# Side-chain swaps in a minibinder against bacterial NADH dehydrogenase

The target is a bacterial NADH dehydrogenase.

Target sequence: MYPEAAPAYAAQPESGPKKLSMIVFSGDMDKVMAAFIIATGAAATGMDVIMFFTFWGLNAIRTGRPTGKGLFGRMLGVMNRGGIDRIGPSRFNFGGVGRWMFKVMMRQRQVTPLPELRQMAIDLGVKLLPCGMSMDVMEIARADLIPEVTDPVGVATFIEHSQQSQTTLFI

Starting binder sequence: DLRIYEGLKELVIELARRGNRKAALAVARIAIRNYRRERRRRGRRPSREERAIISEVVETVISMII

Computed backbone of the complex, before any changes:
Amino acid sequence: MYPEAAPAYAAQPESGPKKLSMIVFSGDMDKVMAAFIIATGAAATGMDVIMFFTFWGLNAIRTGRPTGKGLFGRMLGVMNRGGIDRIGPSRFNFGGVGRWMFKVMMRQRQVTPLPELRQMAIDLGVKLLPCGMSMDVMEIARADLIPEVTDPVGVATFIEHSQQSQTTLFI
Amino acid sequence: DLRIYEGLKELVIELARRGNRKAALAVARIAIRNYRRERRRRGRRPSREERAIISEVVETVISMII
């Protein structure tokens, strides 16, 4: 008796478009990256996806280029300068502090992928909705946001999307 | 056509395996934009096969980025 052939994809009836809506409240890079990973995964399966950015979540859609020139990059550059006229080269012993700064630099490099994840979401048709009230409170202008987001919307607009969604997430 | 998507997927996977991040991302964007354009034009959900291919492209890119 031969073993059965490798499993084939099961035929599954395809229902109408599913919708996922998401509030992005947190500005923590790990949570923002997770939000975009979930959004892109859902969109790739054919879902209509919207993301509603409130408060600290608005930082995920602000203009700007991630660079290696963060505060720690400038501090590391100062540490790498040689030439000292003082006695005691051990004054430059960076033991545990040096390792900590190195780890922070590596974490900063890990957050560099956010623009690429965001662009993939945009390319998949994920709608990026900035919360107008949150922008007013935080004094963020539309020009401070990437051009790919929609015009600012209110909570009522998000609730309409959420009512049409099979899945709603708060991040 | 599914063969175009399969070719683009295989190219993304190969470029990712070679460590050519920029090229892998560029090809992935082509596949994703075509997927979105056809989804909009057809006015219905993509086929199961199209979704599987694009999901694999997305997962490859995410694994490469992370």

The structures and binding effects here are computed rather than measured, so experiments might tell a different story.

## Trial 1

Q: R36, on the binder's second helix, lies against target residues D123, L124 and G125. What does a swap of R to A at position 36 do?

A: Predicted affinity is higher, and this variant becomes the working design. A36 touches only target L124. Elsewhere, binder R39 gains a hydrogen bond to the backbone of target A43, while binder L25 loses contact with target E116. The small side chain may relieve crowding and let the helix settle more comfortably.

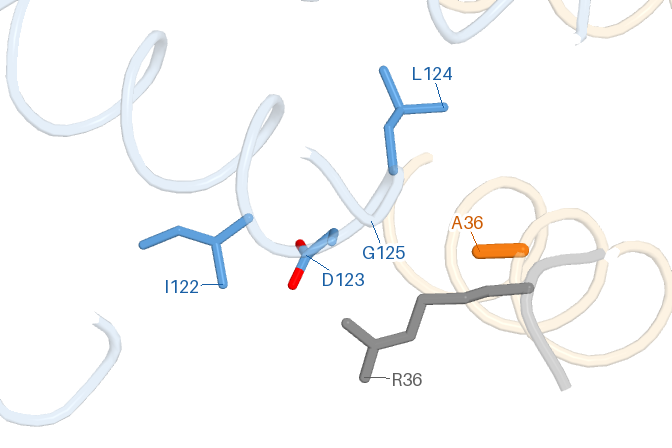
R to A at position 36, with the old side chain in gray, the new one in orange and target residues, including D123, L124 and G125, in blue. Here and below, any dashes link polar atoms that lie close in one sampled model; the text follows the consensus of the predictions, so the two can differ.

## Trial 2

Q: Binder R39 now hydrogen-bonds to the target backbone at A43 and L124. How does R to H at position 39 fare?

A: It gives lower predicted affinity, so R39 stays. H39 rests against target G46 and bonds to its backbone. Binder R40 gains hydrogen bonds to the target backbone at M47 and L124, plus a salt bridge with target D48. These additions apparently cannot replace the links made by the longer arginine at 39.

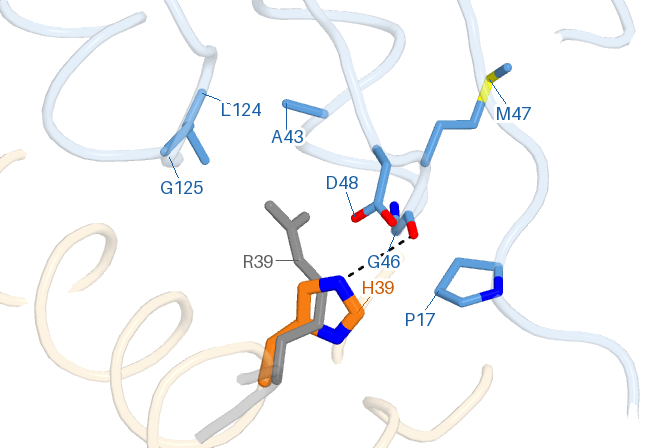
R to H at position 39, shown with target A43, G46, M47, D48 and L124.

## Trial 3

Q: S55, on the binder's third helix, only grazes target A44 and T45. What follows from S to V at position 55?

A: Predicted affinity is about the same, and the swap is not kept. Valine does make fuller contact with both target residues. Any gain may be offset by the loss of serine's hydroxyl, but the contacts alone do not explain the tie.

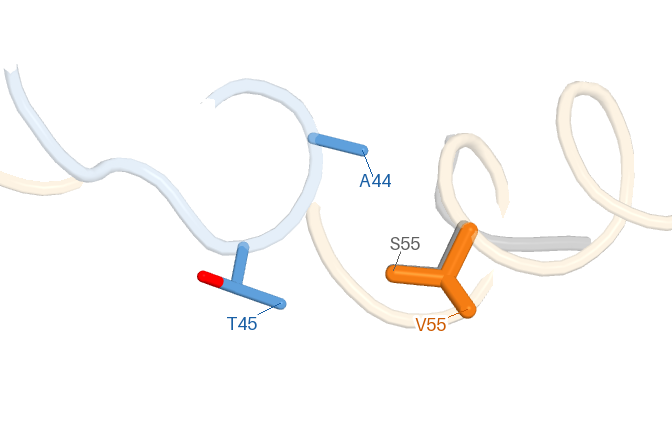
S to V at position 55, beside target A44 and T45.

## Trial 4

Q: Asparagine, like arginine, can donate hydrogen bonds. With binder R39 bonded to the backbone of target A43 and L124, what is the effect of R to N at position 39?

A: The variant has lower predicted affinity and is set aside. N39 makes no lasting contact with the target. Its amide probably sits on too short a side chain to reach the backbone groups that arginine engages.

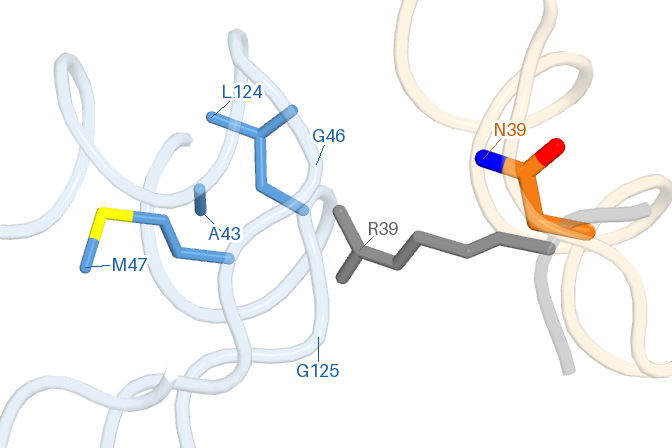
R to N at position 39, with target A43, G46 and L124.

## Trial 5

Q: Binder S63, on the third helix, has no consistent contact with the target. Does S to D at position 63 change anything?

A: Predicted affinity is essentially unchanged, and the working design keeps serine. Aspartate finds no target partner either, so its negative charge probably stays in the solvent, where it matters little.

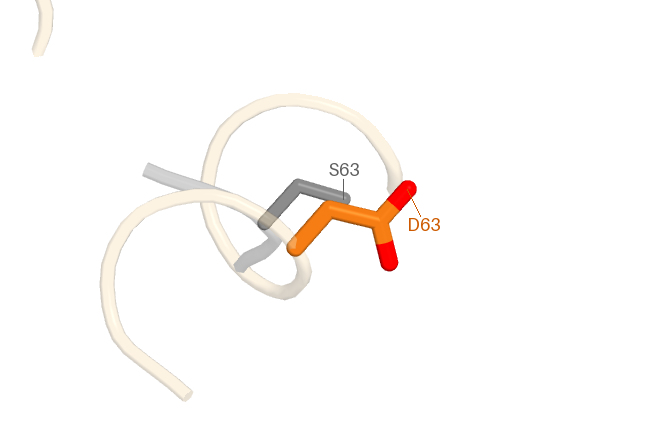
S to D at position 63, with no target residue near enough to be drawn.

## Trial 6

Q: Near the end of the binder's third helix, I65 sits against target L117. What happens with I to D at position 65?

A: Predicted affinity is far lower, and isoleucine is retained. The variant cannot be placed on the target with confidence, so its contacts are unknown. A likely cause is that aspartate brings a charge, which is costly to strip of water, to a nonpolar contact.

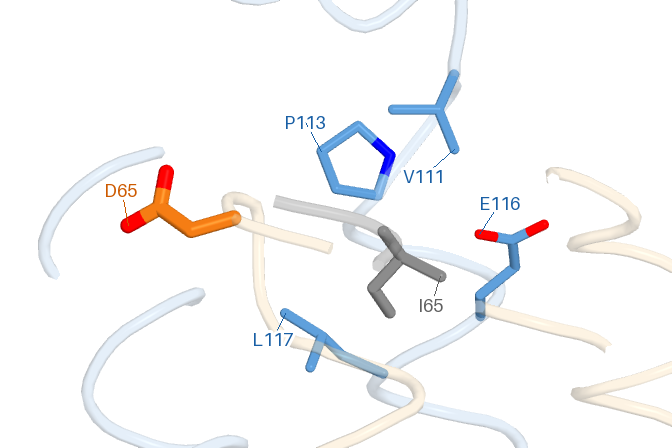
I to D at position 65, overlaid on the earlier design's pose, with target P113, E116 and L117.

## Trial 7

Q: Tyrosine offers a long side chain tipped with a hydroxyl. How does R to Y at position 39 compare with the arginine bonded to the target backbone at A43 and L124?

A: Tyrosine leaves predicted affinity lower, so the working design stands. Y39 has no stable hold on the target, although binder R40 picks up the backbone of target M47 and a salt bridge with target D48, and binder L25 regains target E116. A rigid ring seemingly cannot copy arginine's flexible reach.

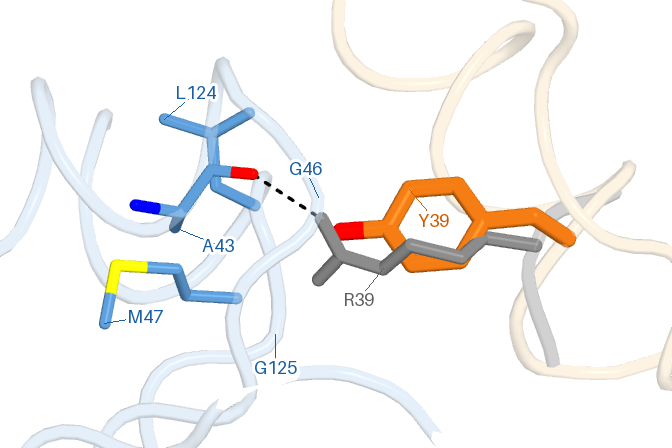
R to Y at position 39, with target A43, M47 and L124.

## Trial 8

Q: R51, on the binder's third helix, leans on target T45 and hydrogen-bonds to its backbone. What does R to V at position 51 bring?

A: The result is lower predicted affinity, and the swap is dropped. V51 still touches target T45, but its side chain cannot form the hydrogen bond. Binder R45 also ends up near target K18, another positive charge. Both the missing bond and the repulsion may contribute.

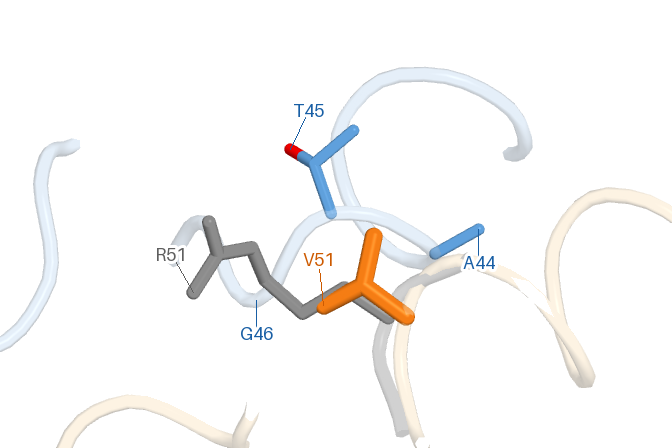
R to V at position 51, beside target A44, T45 and G46.

## Trial 9

Q: Binder R33, on the second helix, lies along target D123 and forms a salt bridge with it. How does R to S at position 33 turn out?

A: Predicted affinity comes out lower, so R33 remains. Serine only brushes target D123, while binder L25 regains contact with target E116. Losing the charge pair is the likely cost, since serine is both short and neutral.

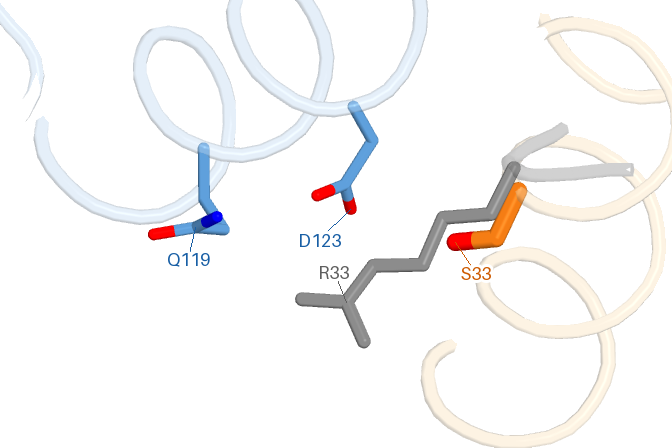
R to S at position 33, with target Q119 and D123.

## Trial 10

Q: In the working design, A36 touches target L124. What comes of offering that leucine a larger nonpolar partner, through A to W at position 36?

A: Predicted affinity is much lower, and alanine stays. No reliable bound arrangement emerges for the variant. Since alanine outperforms both arginine and tryptophan, the position probably has little room, and a bulky, rigid ring may hold the helix away from the target.

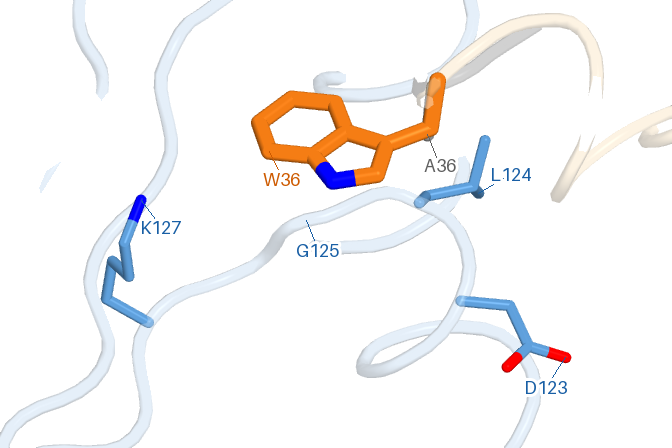
A to W at position 36, with target D123, L124, G125 and K127.

## Trial 11

Q: Binder Y35, on the second helix, contacts target A44 and L124 and hydrogen-bonds to the backbone of that alanine. What is the effect of Y to F at position 35, which removes just the hydroxyl?

A: Without it, predicted affinity is lower, and tyrosine is kept. F35 still meets target L124 but loses both the bond and the packing with target A44. Binder R39 also shifts a backbone hydrogen bond from target A43 to G46. The hydroxyl appears to anchor the ring and may help position its neighbor.

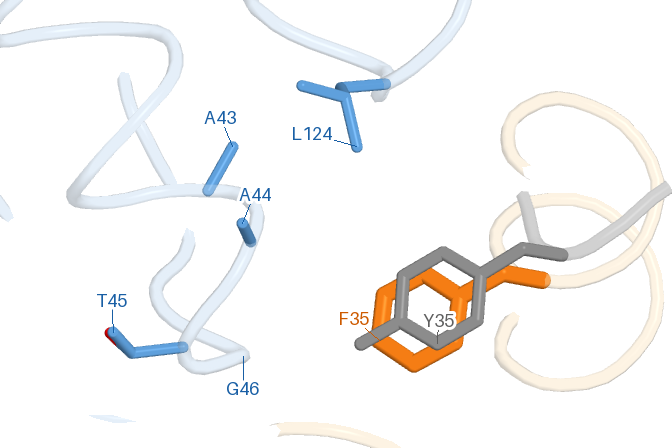
Y to F at position 35, among target A43, A44, G46 and L124.

## Trial 12

Q: V58, midway along the binder's third helix, nestles against target A44 and M120. Where does V to A at position 58 lead?

A: It leads to far lower predicted affinity, so V58 is retained. The modelled complex is too uncertain to show new contacts. Alanine suits helices well, but trimming the valine probably leaves a gap in the nonpolar center of the interface.

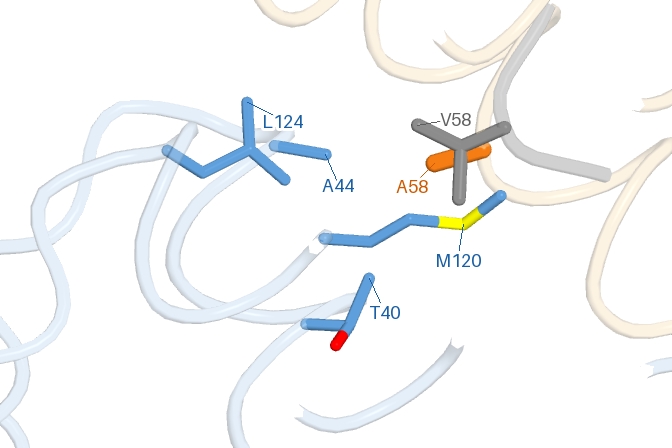
V to A at position 58, with target T40, A44, M120 and L124.

## Trial 13

Q: One helical turn earlier, binder I54 rests on target A44. How does the design respond to I to H at position 54?

A: Its predicted affinity is far lower, and the swap is discarded. There is no dependable placement of the binder to inspect. Histidine's flat, polar ring plausibly matches this spot poorly in both shape and chemistry.

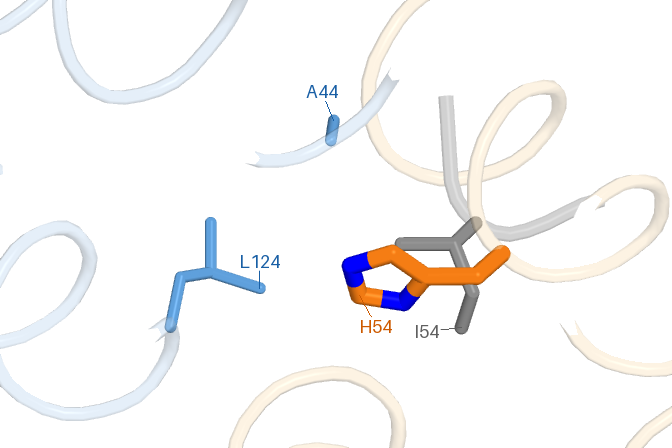
I to H at position 54, with target A44 and L124.

## Trial 14

Q: Binder I65 contacts target L117. What happens when I to F at position 65 puts an aromatic ring there?

A: Predicted affinity is lower, leaving isoleucine in place. F65 lies against target P113 and E116 instead of L117, which suggests that the ring does not fit where isoleucine sits. The penalty is smaller than with aspartate, consistent with a site that prefers nonpolar groups but also selects for shape.

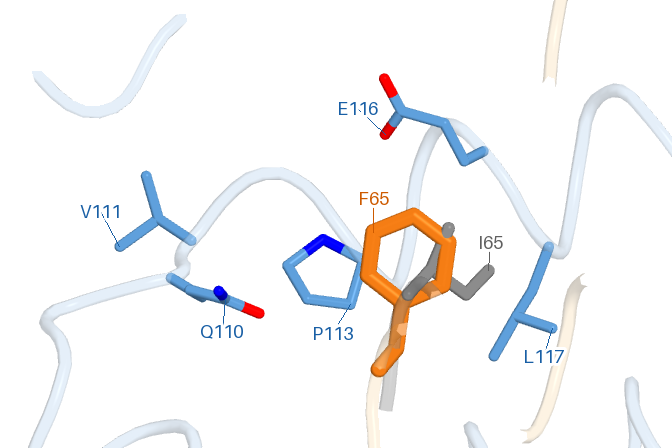
I to F at position 65, beside target P113, E116 and L117.

## Trial 15

Q: Binder I54 touches target A44, and leucine has the same atoms with a different branch point. What does I to L at position 54 do?

A: It makes predicted affinity far lower, and I54 stays. The variant has no trustworthy binding geometry, so contacts cannot explain the size of the loss. Because leucine and histidine both fare so poorly, the site may depend on isoleucine's particular shape, either to meet the target or to brace the binder's own helices.

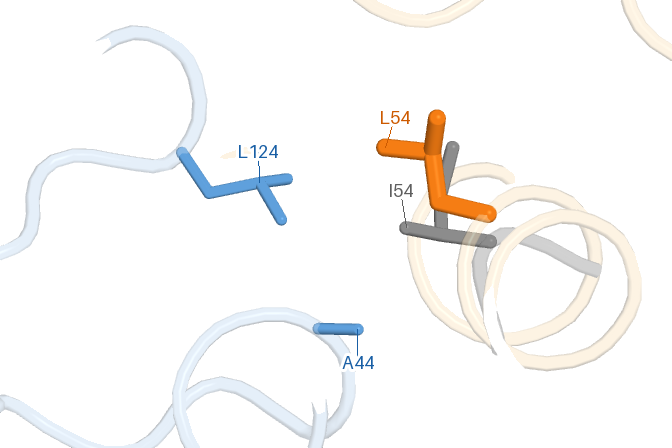
I to L at position 54, with target A44 and L124.

## Trial 16

Q: Binder R33 both touches target D123 and pairs with its charge. How does R to W at position 33 compare?

A: Much lower predicted affinity results, so arginine is kept. W33 makes no persistent target contact, though binder R45 gains one with target P17. Like serine, tryptophan gives up the salt bridge, and its bulk may account for the greater loss.

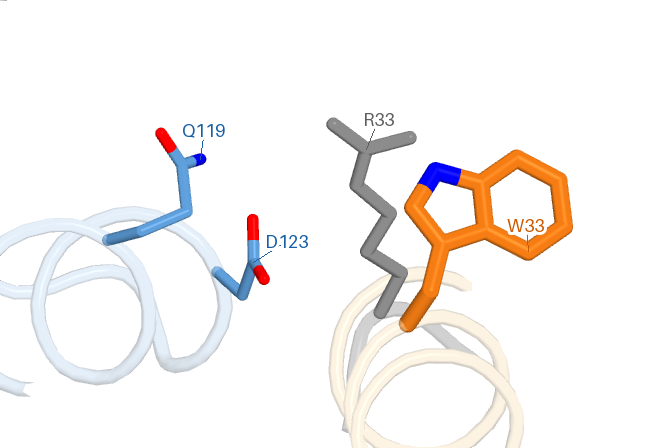
R to W at position 33, with target Q119 and D123.

## Trial 17

Q: I32, on the binder's second helix, presses against target M120, D123 and L124. What is the outcome of I to F at position 32?

A: Predicted affinity is far higher, and the swap joins the working design. F32 touches the same target residues, so a change of partners does not explain the gain. The broader ring probably covers the nonpolar surface of target M120 and L124 more completely.

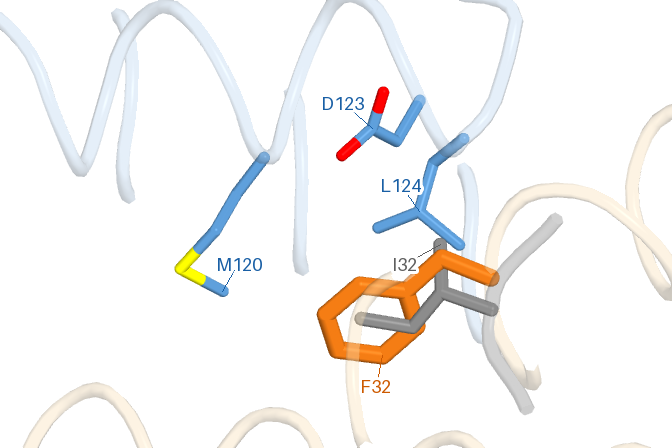
I to F at position 32, beside target M120, D123 and L124.

## Trial 18

Q: Binder E49, near the start of the third helix, has no regular partner on the target. What does E to P at position 49 do?

A: Predicted affinity holds about level, and the swap is not adopted. P49 likewise makes no sustained target contact. Proline often disrupts the middle of a helix but is tolerated in the first turn, which may explain the neutral result.

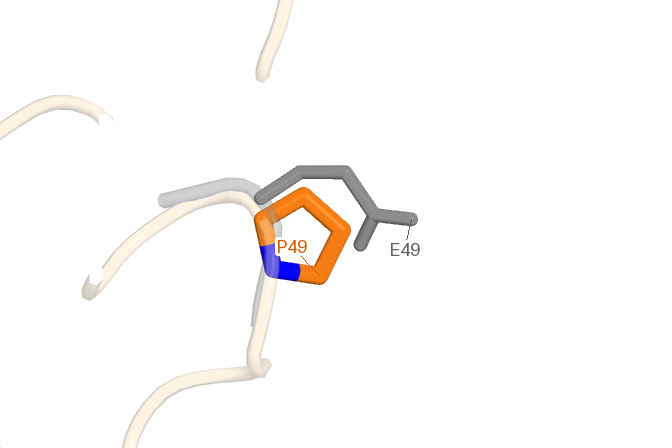
E to P at position 49, with no target residue close enough to be drawn.

## The resulting design

The best design overall carries two swaps, R to A at position 36 and I to F at position 32. Its predicted affinity is far higher than that of the starting binder, and its interface is modelled with confidence.

Final binder sequence: DLRIYEGLKELVIELARRGNRKAALAVARIAFRNYARERRRRGRRPSREERAIISEVVETVISMII

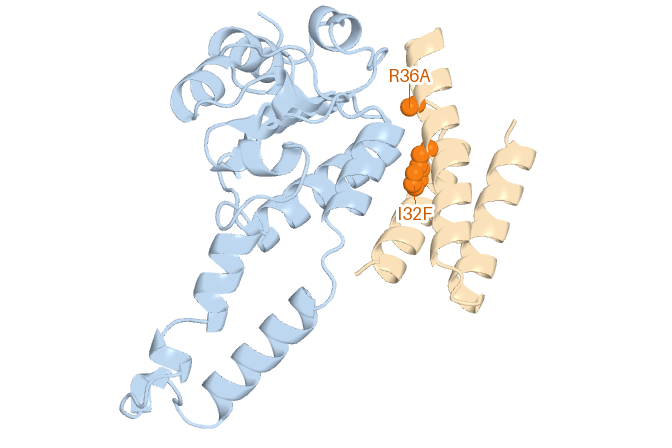
The whole final complex, with the target in pale blue, the binder in pale orange and the side chains that differ from the start as orange spheres.

## What this target wants from a binder

The predictions favor closely fitted nonpolar side chains over target A44, L117, M120 and L124. On the binder, that means phenylalanine at 32, isoleucine at 54 and 65, valine at 58 and a small residue, alanine, at 36.

Around this core, they favor polar groups with the reach to meet specific partners. Binder Y35, R39 and R51 hydrogen-bond to the target backbone along A43 to T45, with R39 also reaching target L124, and binder R33 pairs with target D123. The final model also shows salt bridges from binder R21 and R29 to target E116 and D123, and contacts from binder L25, V61 and I62 to target E116, M120 and I37, respectively, though no trial tests those positions.

The predictions argue against adding bulk at binder position 36, shrinking 58, reshaping 54, putting a negative charge or a ring at 65, and giving up the hydrogen bonds or salt bridge at 33, 35, 39 and 51. The swaps tried at 49, 55 and 63 make little difference. New contacts alone do not assure higher predicted affinity, which appears to depend on each side chain's shape and reach suiting its site.